# Nanobody variants against a PemK/MazF family toxin

The target was a type II toxin-antitoxin system PemK/MazF family toxin from Silvanigrellales, or possibly one domain of it.

Target sequence: MKQWEIWKMNLDMDMESQTEIQMSEENFDFNYCIIITGQSFLDAFHAPTILPISTNFRESYSVVSIEESKSVGLFCESFIICDQILTVQKDVFIKKIGIVPEHLRSKIQNKIFNYLNE

Starting nanobody (VHH) sequence: EVQLVESGGGVVQPGGSLRLSCAASGFTFSYAAMAWYRQAAGIERELIASIAHNGRANYVDSVKGRFTISRDNSENTMYLQMNSLRAEDTGLYYCARIGSPFFDYVYWGQGTLVTVSS

Folding the sequences together gives this model.
Amino acid sequence: MKQWEIWKMNLDMDMESQTEIQMSEENFDFNYCIIITGQSFLDAFHAPTILPISTNFRESYSVVSIEESKSVGLFCESFIICDQILTVQKDVFIKKIGIVPEHLRSKIQNKIFNYLNE
Amino acid sequence: EVQLVESGGGVVQPGGSLRLSCAASGFTFSYAAMAWYRQAAGIERELIASIAHNGRANYVDSVKGRFTISRDNSENTMYLQMNSLRAEDTGLYYCARIGSPFFDYVYWGQGTLVTVSS
Repeated sequence: MKQWEIWKMNLDMDMESQTEIQMSEENFDFNYCIIITGQSFLDAFHAPTILPISTNFRESYSVVSIEESKSVGLFCESFIICDQILTVQKDVFIKKIGIVPEHLRSKIQNKIFNYLNE
Repeated sequence: EVQLVESGGGVVQPGGSLRLSCAASGFTFSYAAMAWYRQAAGIERELIASIAHNGRANYVDSVKGRFTISRDNSENTMYLQMNSLRAEDTGLYYCARIGSPFFDYVYWGQGTLVTVSS
């Protein structure tokens, strides 16, 4: 697992409760995420901190857009939700599917910084 | 509960036109990415068009230039204008709410039947 990787998750796999399988309107998009934890902490087996990727847009979200791409099967614009900062257990990760493009990384970091400061 | 109700299907001659509608409820329609899928007999459902929250549309090659997807966020309604219809366009047309960036989680309507026959 590396910083900036894109992963499919199963947050519904938790546990025994079926109520987590019934995703709420606000979190039904939390099937995919990006890893934002620094590499040295991942190498030291810290639980990963992630941002979700959503197909839903809301003006109140602090987001970075990812454009659609036919070559990776992404048929609509999607959003890295930079104010939904989550630390998750390693066992929710199913599959690595890609990596965040280099040119978006500083934008994501700036969105996190602005959300957390002031 | 998410509800998607398609209408406007029917029988039409080759070269003809139809307009499909999808009435949506149970979620914030103006935030959601939406799509149309179709299913011909003996074939898996296929994506034909998608539309982002802001009206940006994408099409598969087989319908480009003939079909137009649109949305009216004030009416919670998505449309598919189908022109220059061909026999191979016959099938069950589904309205869909997109639940992930890779379209592997999708919420379906019941479908509306389109028959193109001479």

The site spanned strands, loops and part of a helix. The binder's CDR3 lay against target Lys8, Tyr32 and Ile53 in the strands and Phe28 in the helix. CDR2 met target Glu68 and Phe75, both in loops, while CDR1 touched target Phe57. Residues are numbered sequentially along each chain, not by an antibody scheme.

Nothing here was measured in a lab: every structure was a prediction, and every outcome was judged from the computed interface. Each variant was made from, and compared with, the best design up to that point, which we will call the baseline. Mutations always refer to the binder.

Variant 1. The binder bearing F103S was predicted to stick to the target less well than the baseline. Phe103, in CDR3, had rested against target Phe75 and Cys76. With serine there, the binder could not be placed reliably. A small polar side chain was probably a poor substitute for a ring on this hydrophobic patch.

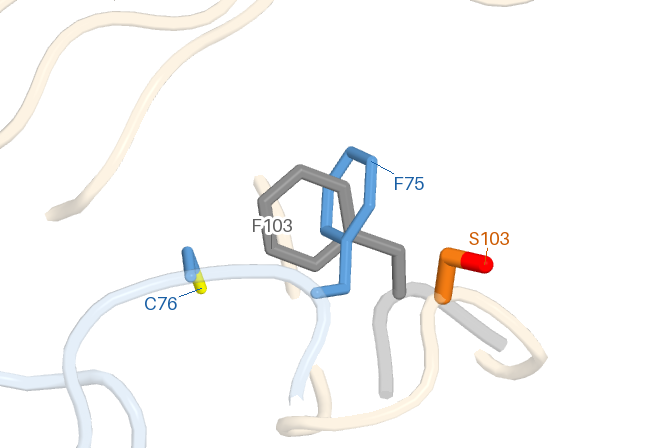
F103S beside target Phe75 and Cys76, with the old side chain in gray, the new one in orange and target residues in blue. These views use one predicted model apiece and draw its polar contacts as dashes; the description keeps to bonds found in a majority of the models.

Variant 2. With Y31F+R56A+D104F applied, predicted binding was reduced. Tyr31 in CDR1 had touched target Phe57 and Arg58, and Arg56 in CDR2 had formed a salt bridge with target Glu68. Asp104 in CDR3 had paired with target Lys8 and hydrogen-bonded to Tyr32. Removing both charges may have been costly, but no dependable pose emerged, and the blame could not be divided.

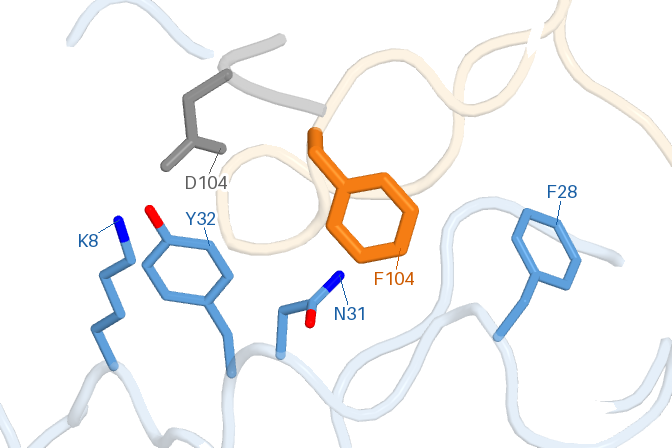
D104F near target Lys8 and Tyr32, with the variant laid onto the earlier design's pose.

Variant 3. Consider P101F, which worsened computed binding. Pro101 in CDR3 had nestled among target Tyr32, Ile53, Thr55 and Ser78, whereas the variant's position was uncertain. Proline is compact and restricts the backbone, and either property may have suited this spot.

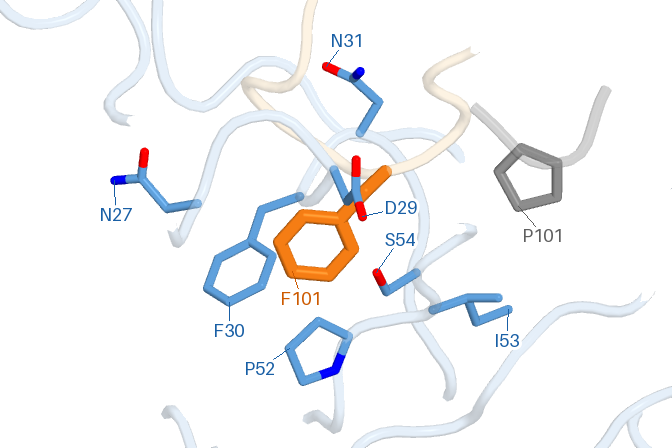
P101F, superimposed on the earlier design's pose, near target Phe30, Asn31, Ile53 and Ser54.

Variant 4. The T28R variant was expected to bind less strongly. Thr28 in CDR1 had made no consistent contact with the target, and the arginine version yielded no trustworthy complex. The contacts did not explain this loss.

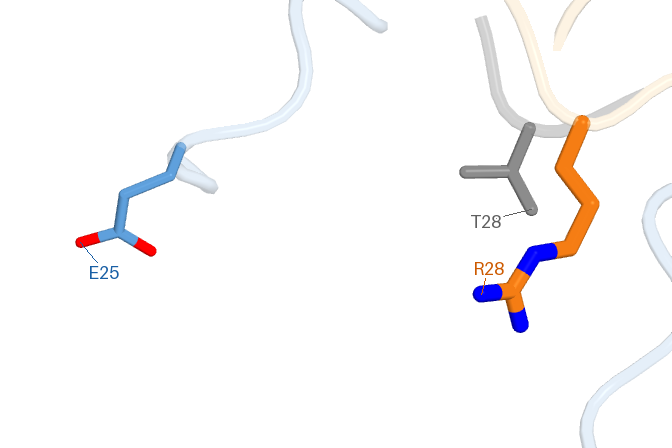
T28R shown with target Glu25.

Variant 5. The binder bearing I98L+F103D+D104N, all in CDR3, was modelled as holding the target less well than the baseline. Ile98 had made a backbone hydrogen bond to target Thr55, Phe103 had covered target Phe75 and Cys76, and Asp104 had paired with target Lys8. The new arrangement was unresolved. Putting a charge on a hydrophobic patch and neutralizing a salt-bridge partner were both plausible costs.

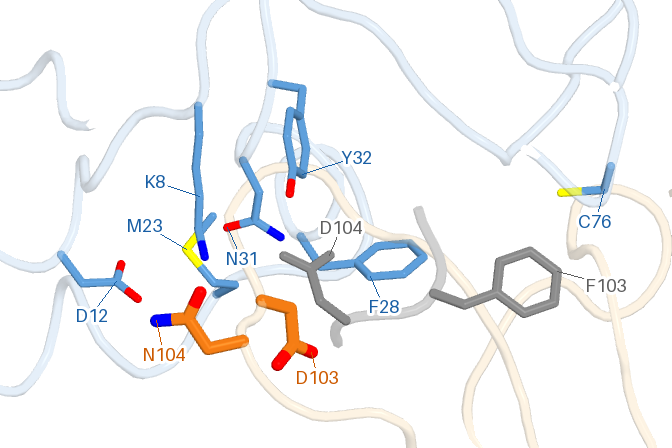
F103D and D104N, overlaid on the earlier design's pose, with target Lys8, Tyr32 and Cys76.

Variant 6. With G99L applied, predicted binding was enhanced. Gly99 in CDR3 had only grazed the target, whereas leucine lay against the helix at target Phe28. Binder Arg97 also gained contact with target Glu25, and binder Tyr105 with Phe28, while binder Pro101 left target Ser78. A side chain able to cover the Phe28 ring probably helped seat the loop. This became the baseline.

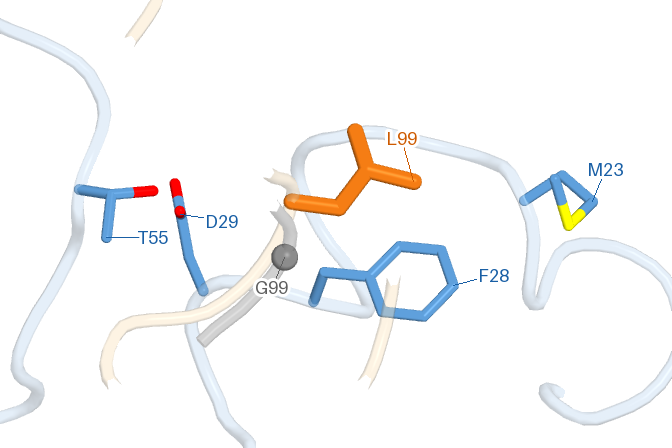
G99L among target Met23, Phe28, Asp29 and Thr55.

Variant 7. Consider H53G+N58Y+S100G, which left computed binding about the same. In CDR2, Gly53 gave up the histidine's packing against target Phe57 and Phe79, and Tyr58 traded a hydrogen bond to target Glu68 for contact with Phe75. In CDR3, Gly100 lost touch with target Tyr32. New contacts elsewhere, including binder Ala33 against target Thr55, may have offset the losses. These mutations were not kept.

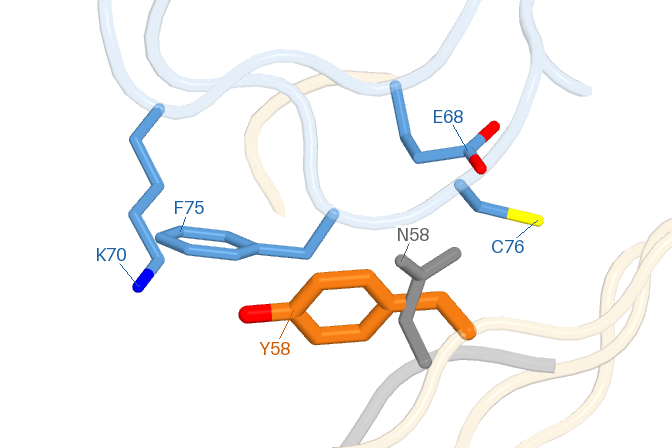
N58Y beside target Glu68, Lys70, Phe75 and Cys76.

Variant 8. The N54T variant was predicted to bind more strongly. Asn54 in CDR2 had scarcely reached target Glu77, but threonine hydrogen-bonded to it. Nearby, binder Arg56 gained contact with target Glu67 and Glu77, although binder Asn58 lost its hydrogen bond to Glu68. A well-placed hydroxyl seemed to settle CDR2 against this acidic stretch. N54T joined G99L in the baseline.

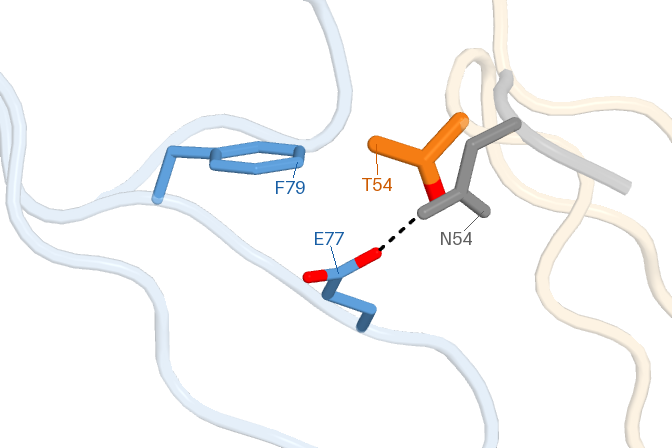
N54T with target Glu77 and Phe79.

Variant 9. The binder bearing S50L was expected to stick far less well than the baseline. Ser50 in CDR2 had sat directly against target Phe75 and Cys76, and the leucine version found no convincing placement. Although that surface was hydrophobic, there was probably too little room for a larger side chain.

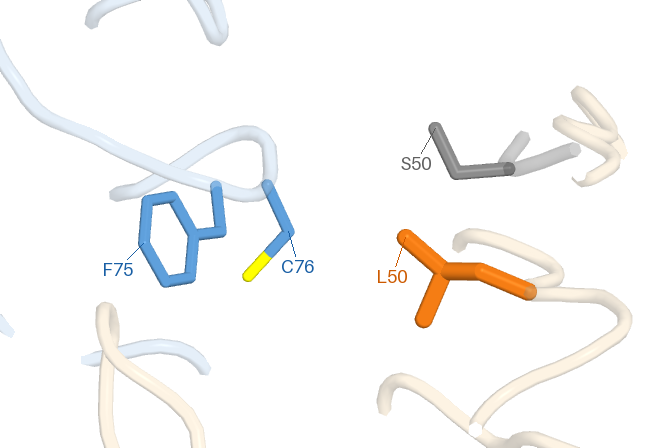
S50L next to target Phe75 and Cys76.

Variant 10. With Y31R+T54S+P101F applied, modelled binding was reduced. Arg31 kept the backbone hydrogen bond with target Phe57 but brought a positive charge close to target Arg58. Ser54 preserved the bond to target Glu77. Phe101 reached target Leu74, Ser78 and Ile97 at the expense of target Ser54 and Thr55, and its binder neighbor Phe102 lost target Ile6 and Leu74. Charge repulsion or competition between the adjacent rings could have been responsible.

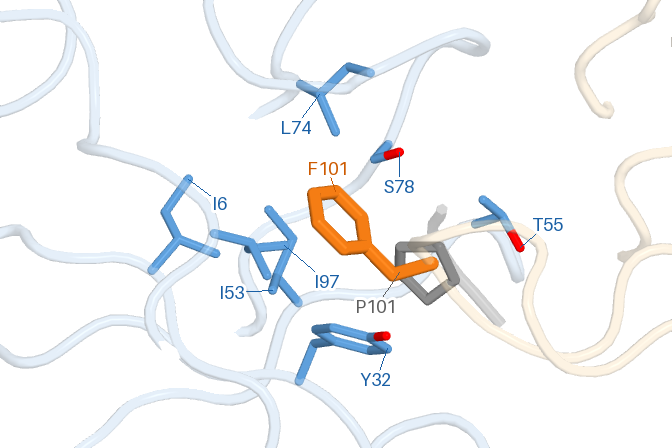
P101F among target Ile6, Tyr32, Ile53, Leu74 and Ile97.

Variant 11. Consider R56Y+L99I+P101S, which greatly worsened predicted binding. Arg56 had formed salt bridges with target Glu67 and Glu68, Leu99 had leaned on target Phe28, and Pro101 had fitted against target Tyr32 and Ile53 through Thr55. The variant had no reliable pose. It changed charge, side-chain branching and loop stiffness together, so no single cause could be assigned.

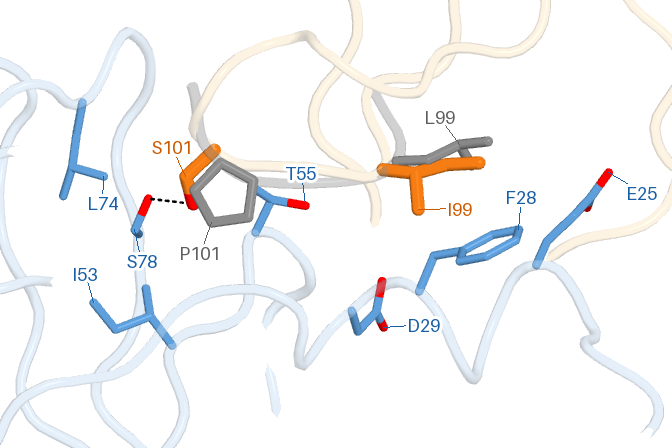
L99I and P101S with target Phe28, Ile53 and Thr55.

Variant 12. The R56Y variant was computed to bind far less strongly. Tyrosine merely brushed target Glu68, and the salt bridges to Glu67 and Glu68 disappeared. Binder Thr54 also lost its bond to target Glu77, and binder Ser50 came away from target Phe75 and Cys76. This mutation alone was thus enough for a large loss, suggesting that the arginine anchored much of CDR2.

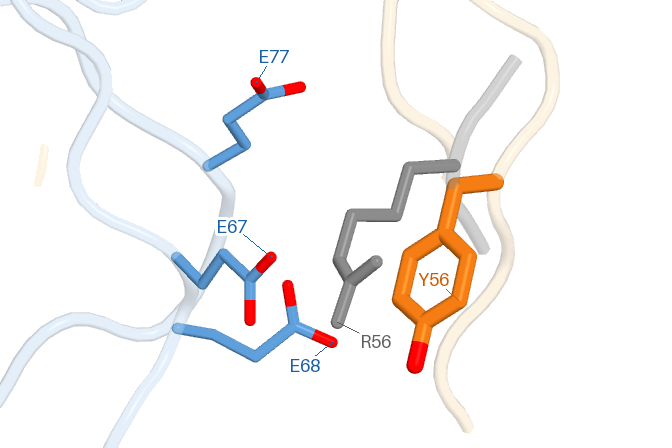
R56Y facing target Glu67, Glu68 and Glu77.

Variant 13. The binder bearing R56N was predicted to hold the target far less well than the baseline. Asparagine made only glancing contact with target Glu77, and the salt bridges were again absent. With both an aromatic and a small polar replacement faring badly, the three target glutamates appeared to call for arginine's charge and reach.

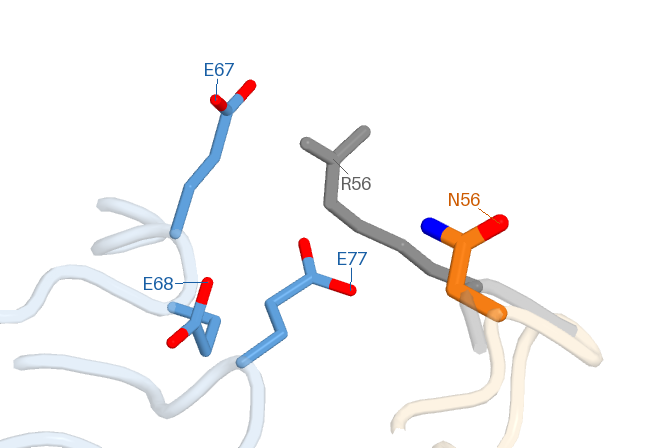
R56N facing target Glu67, Glu68 and Glu77.

Variant 14. With Y31N+H53G+L99R applied, computed binding was enhanced. Asn31 in CDR1 shed the tyrosine's packing but kept the backbone hydrogen bond with target Phe57. Gly53 hardly touched the target, while binder Thr54 gained packing against target Phe57 and Glu77. Arg99 stayed against target Phe28 and added a salt bridge to Glu25 and a hydrogen bond to its backbone. Arginine can lay its long stem on a ring while its tip pairs with an acid, an appealing explanation, though no variant isolated it. All three mutations entered the baseline.

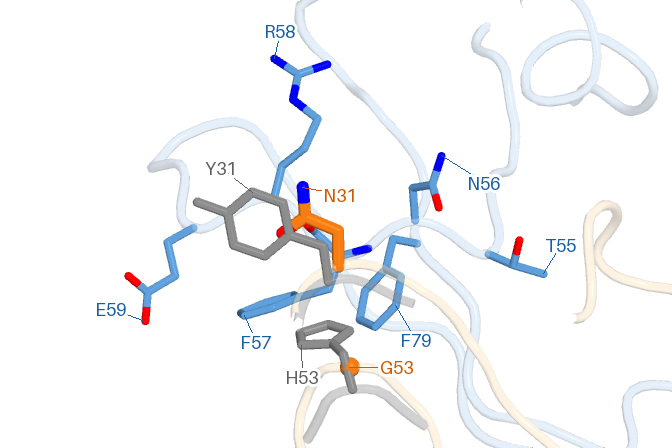
Y31N and H53G near target Phe57, Arg58 and Phe79.

Variant 15. Consider F102Y, which left predicted binding essentially unchanged. Like the phenylalanine, this CDR3 tyrosine lay among target Ile6, Tyr32, Gly73, Leu74 and Ile97, and it added a hydrogen bond to the backbone of target Val72. That bond may only have repaid the cost of taking a hydroxyl out of water. The baseline kept Phe102.

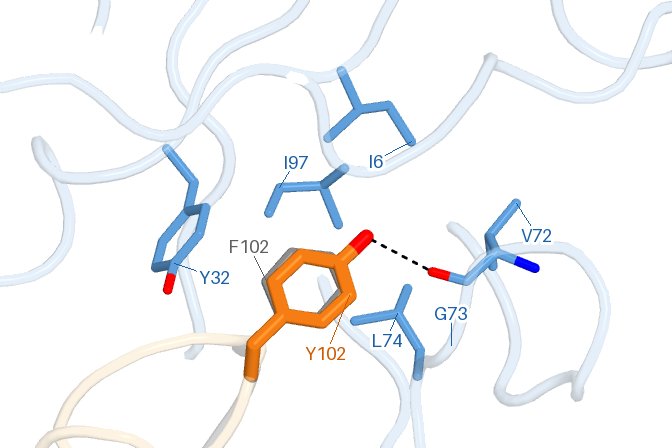
F102Y among target Ile6, Tyr32, Val72, Leu74 and Ile97.

Variant 16. The A33R variant was expected to bind much less strongly. Ala33 in CDR1 had been tucked against target Thr55, and with arginine no credible complex was obtained. A space that suited a methyl group probably could not take a long, charged side chain.

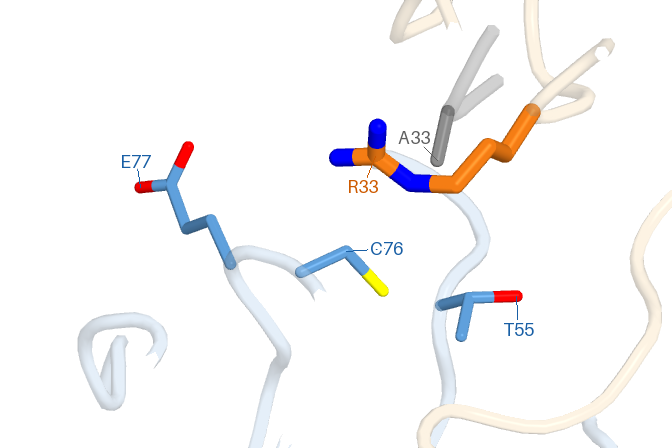
A33R near target Thr55, Cys76 and Glu77.

Variant 17. The binder bearing R56Q+I98L+D104I was modelled as sticking far less well than the baseline. Arg56 had paired with target Glu67 and Glu68, and Asp104 with target Lys8, while Ile98 had made a backbone hydrogen bond to target Thr55. The new contacts could not be established. Losing Arg56 may have sufficed, given its single replacements, so the effects of the other two mutations remained open.

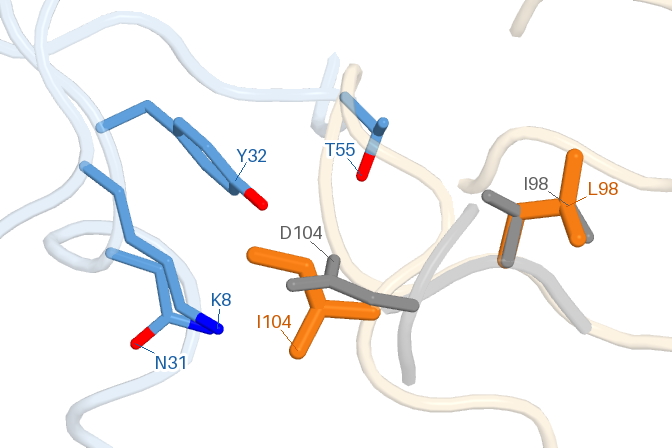
I98L and D104I, placed on the earlier design's pose, with target Lys8, Tyr32 and Thr55.

Variant 18. With N58I applied, predicted binding was reduced. Asn58 in CDR2 had hydrogen-bonded to the backbone of target Phe75. Isoleucine touched target Glu68 and Cys76, but its side chain could not make that bond. Binder Ser50 picked up a bond to the same backbone, yet binder Arg56 lost its salt bridge to Glu68, and framework Val60 lost contact with Phe75. The branched side chain may have disturbed its neighbors' fit.

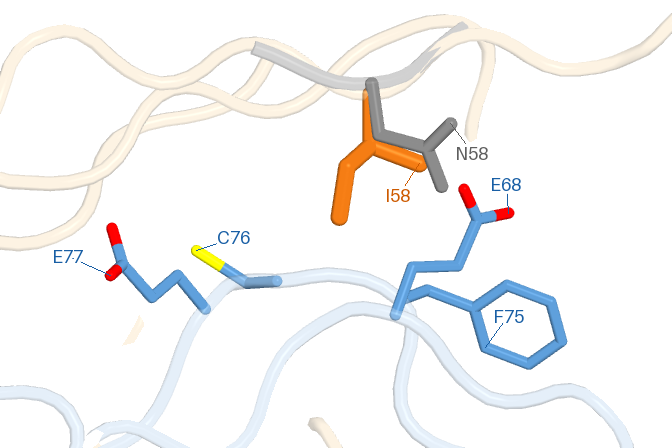
N58I beside target Glu68, Phe75, Cys76 and Glu77.

Variant 19. Consider R99K+F102Y+D104E, all in CDR3, which worsened computed binding. Glu104 kept the aspartate's links to target Lys8 and Tyr32, and Tyr102 again bonded to target Val72, though it lost Ile6. Lys99, despite its charge, held neither target Glu25 nor Phe28. Since F102Y alone had been neutral, the lysine was the likeliest cause, but it was not tested separately.

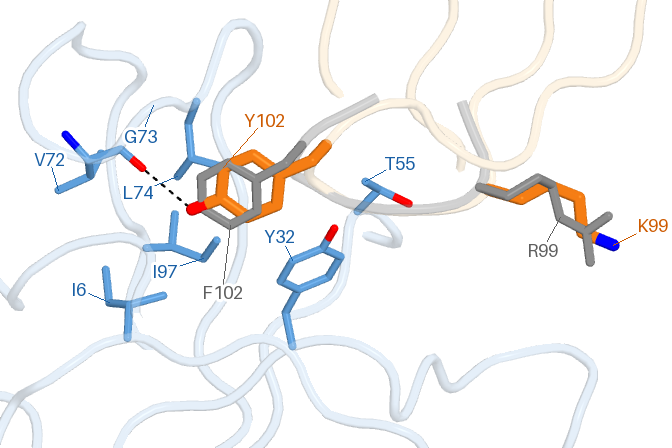
R99K and F102Y with target Tyr32, Thr55, Val72 and Leu74.

The best design overall was variant 14, which differed from the start by Y31N+H53G+N54T+G99R. It was predicted to bind far better than the starting nanobody, and its interface was modelled with confidence.

Final sequence: EVQLVESGGGVVQPGGSLRLSCAASGFTFSNAAMAWYRQAAGIERELIASIAGTGRANYVDSVKGRFTISRDNSENTMYLQMNSLRAEDTGLYYCARIRSPFFDYVYWGQGTLVTVSS

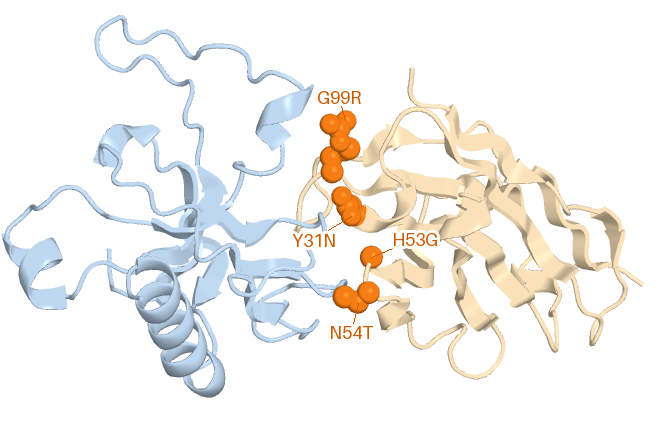
The whole final complex, with the target in pale blue, the binder in pale orange and the side chains that differ from the start as orange spheres.

So what did this target want from a binder? In CDR2, the predictions most clearly favored arginine at position 56, facing target Glu67, Glu68 and Glu77. Around it, they favored threonine at 54 to hydrogen-bond with target Glu77, and asparagine at 58 to bond with the backbone of target Phe75. Binder positions 31 and 53 could do without their rings, at least in combination with Arg99.

In CDR3, the predictions favored a side chain at 99 that reached target Phe28, and the best design used an arginine that also engaged Glu25. They favored proline at 101, either phenylalanine or tyrosine at 102, and phenylalanine at 103 against the target's hydrophobic surfaces. An acid at 104 complemented target Lys8 and Tyr32, although that position was never changed alone.

The changes to avoid, by these predictions, were neutral replacements for binder Arg56, bulky residues in place of Ala33 or Ser50, a small polar residue at 103, isoleucine at 58 and, for unexplained reasons, arginine at 28. More tentatively, they argued against a positive charge at binder position 31, beside target Arg58, and against treating lysine as a stand-in for arginine at 99.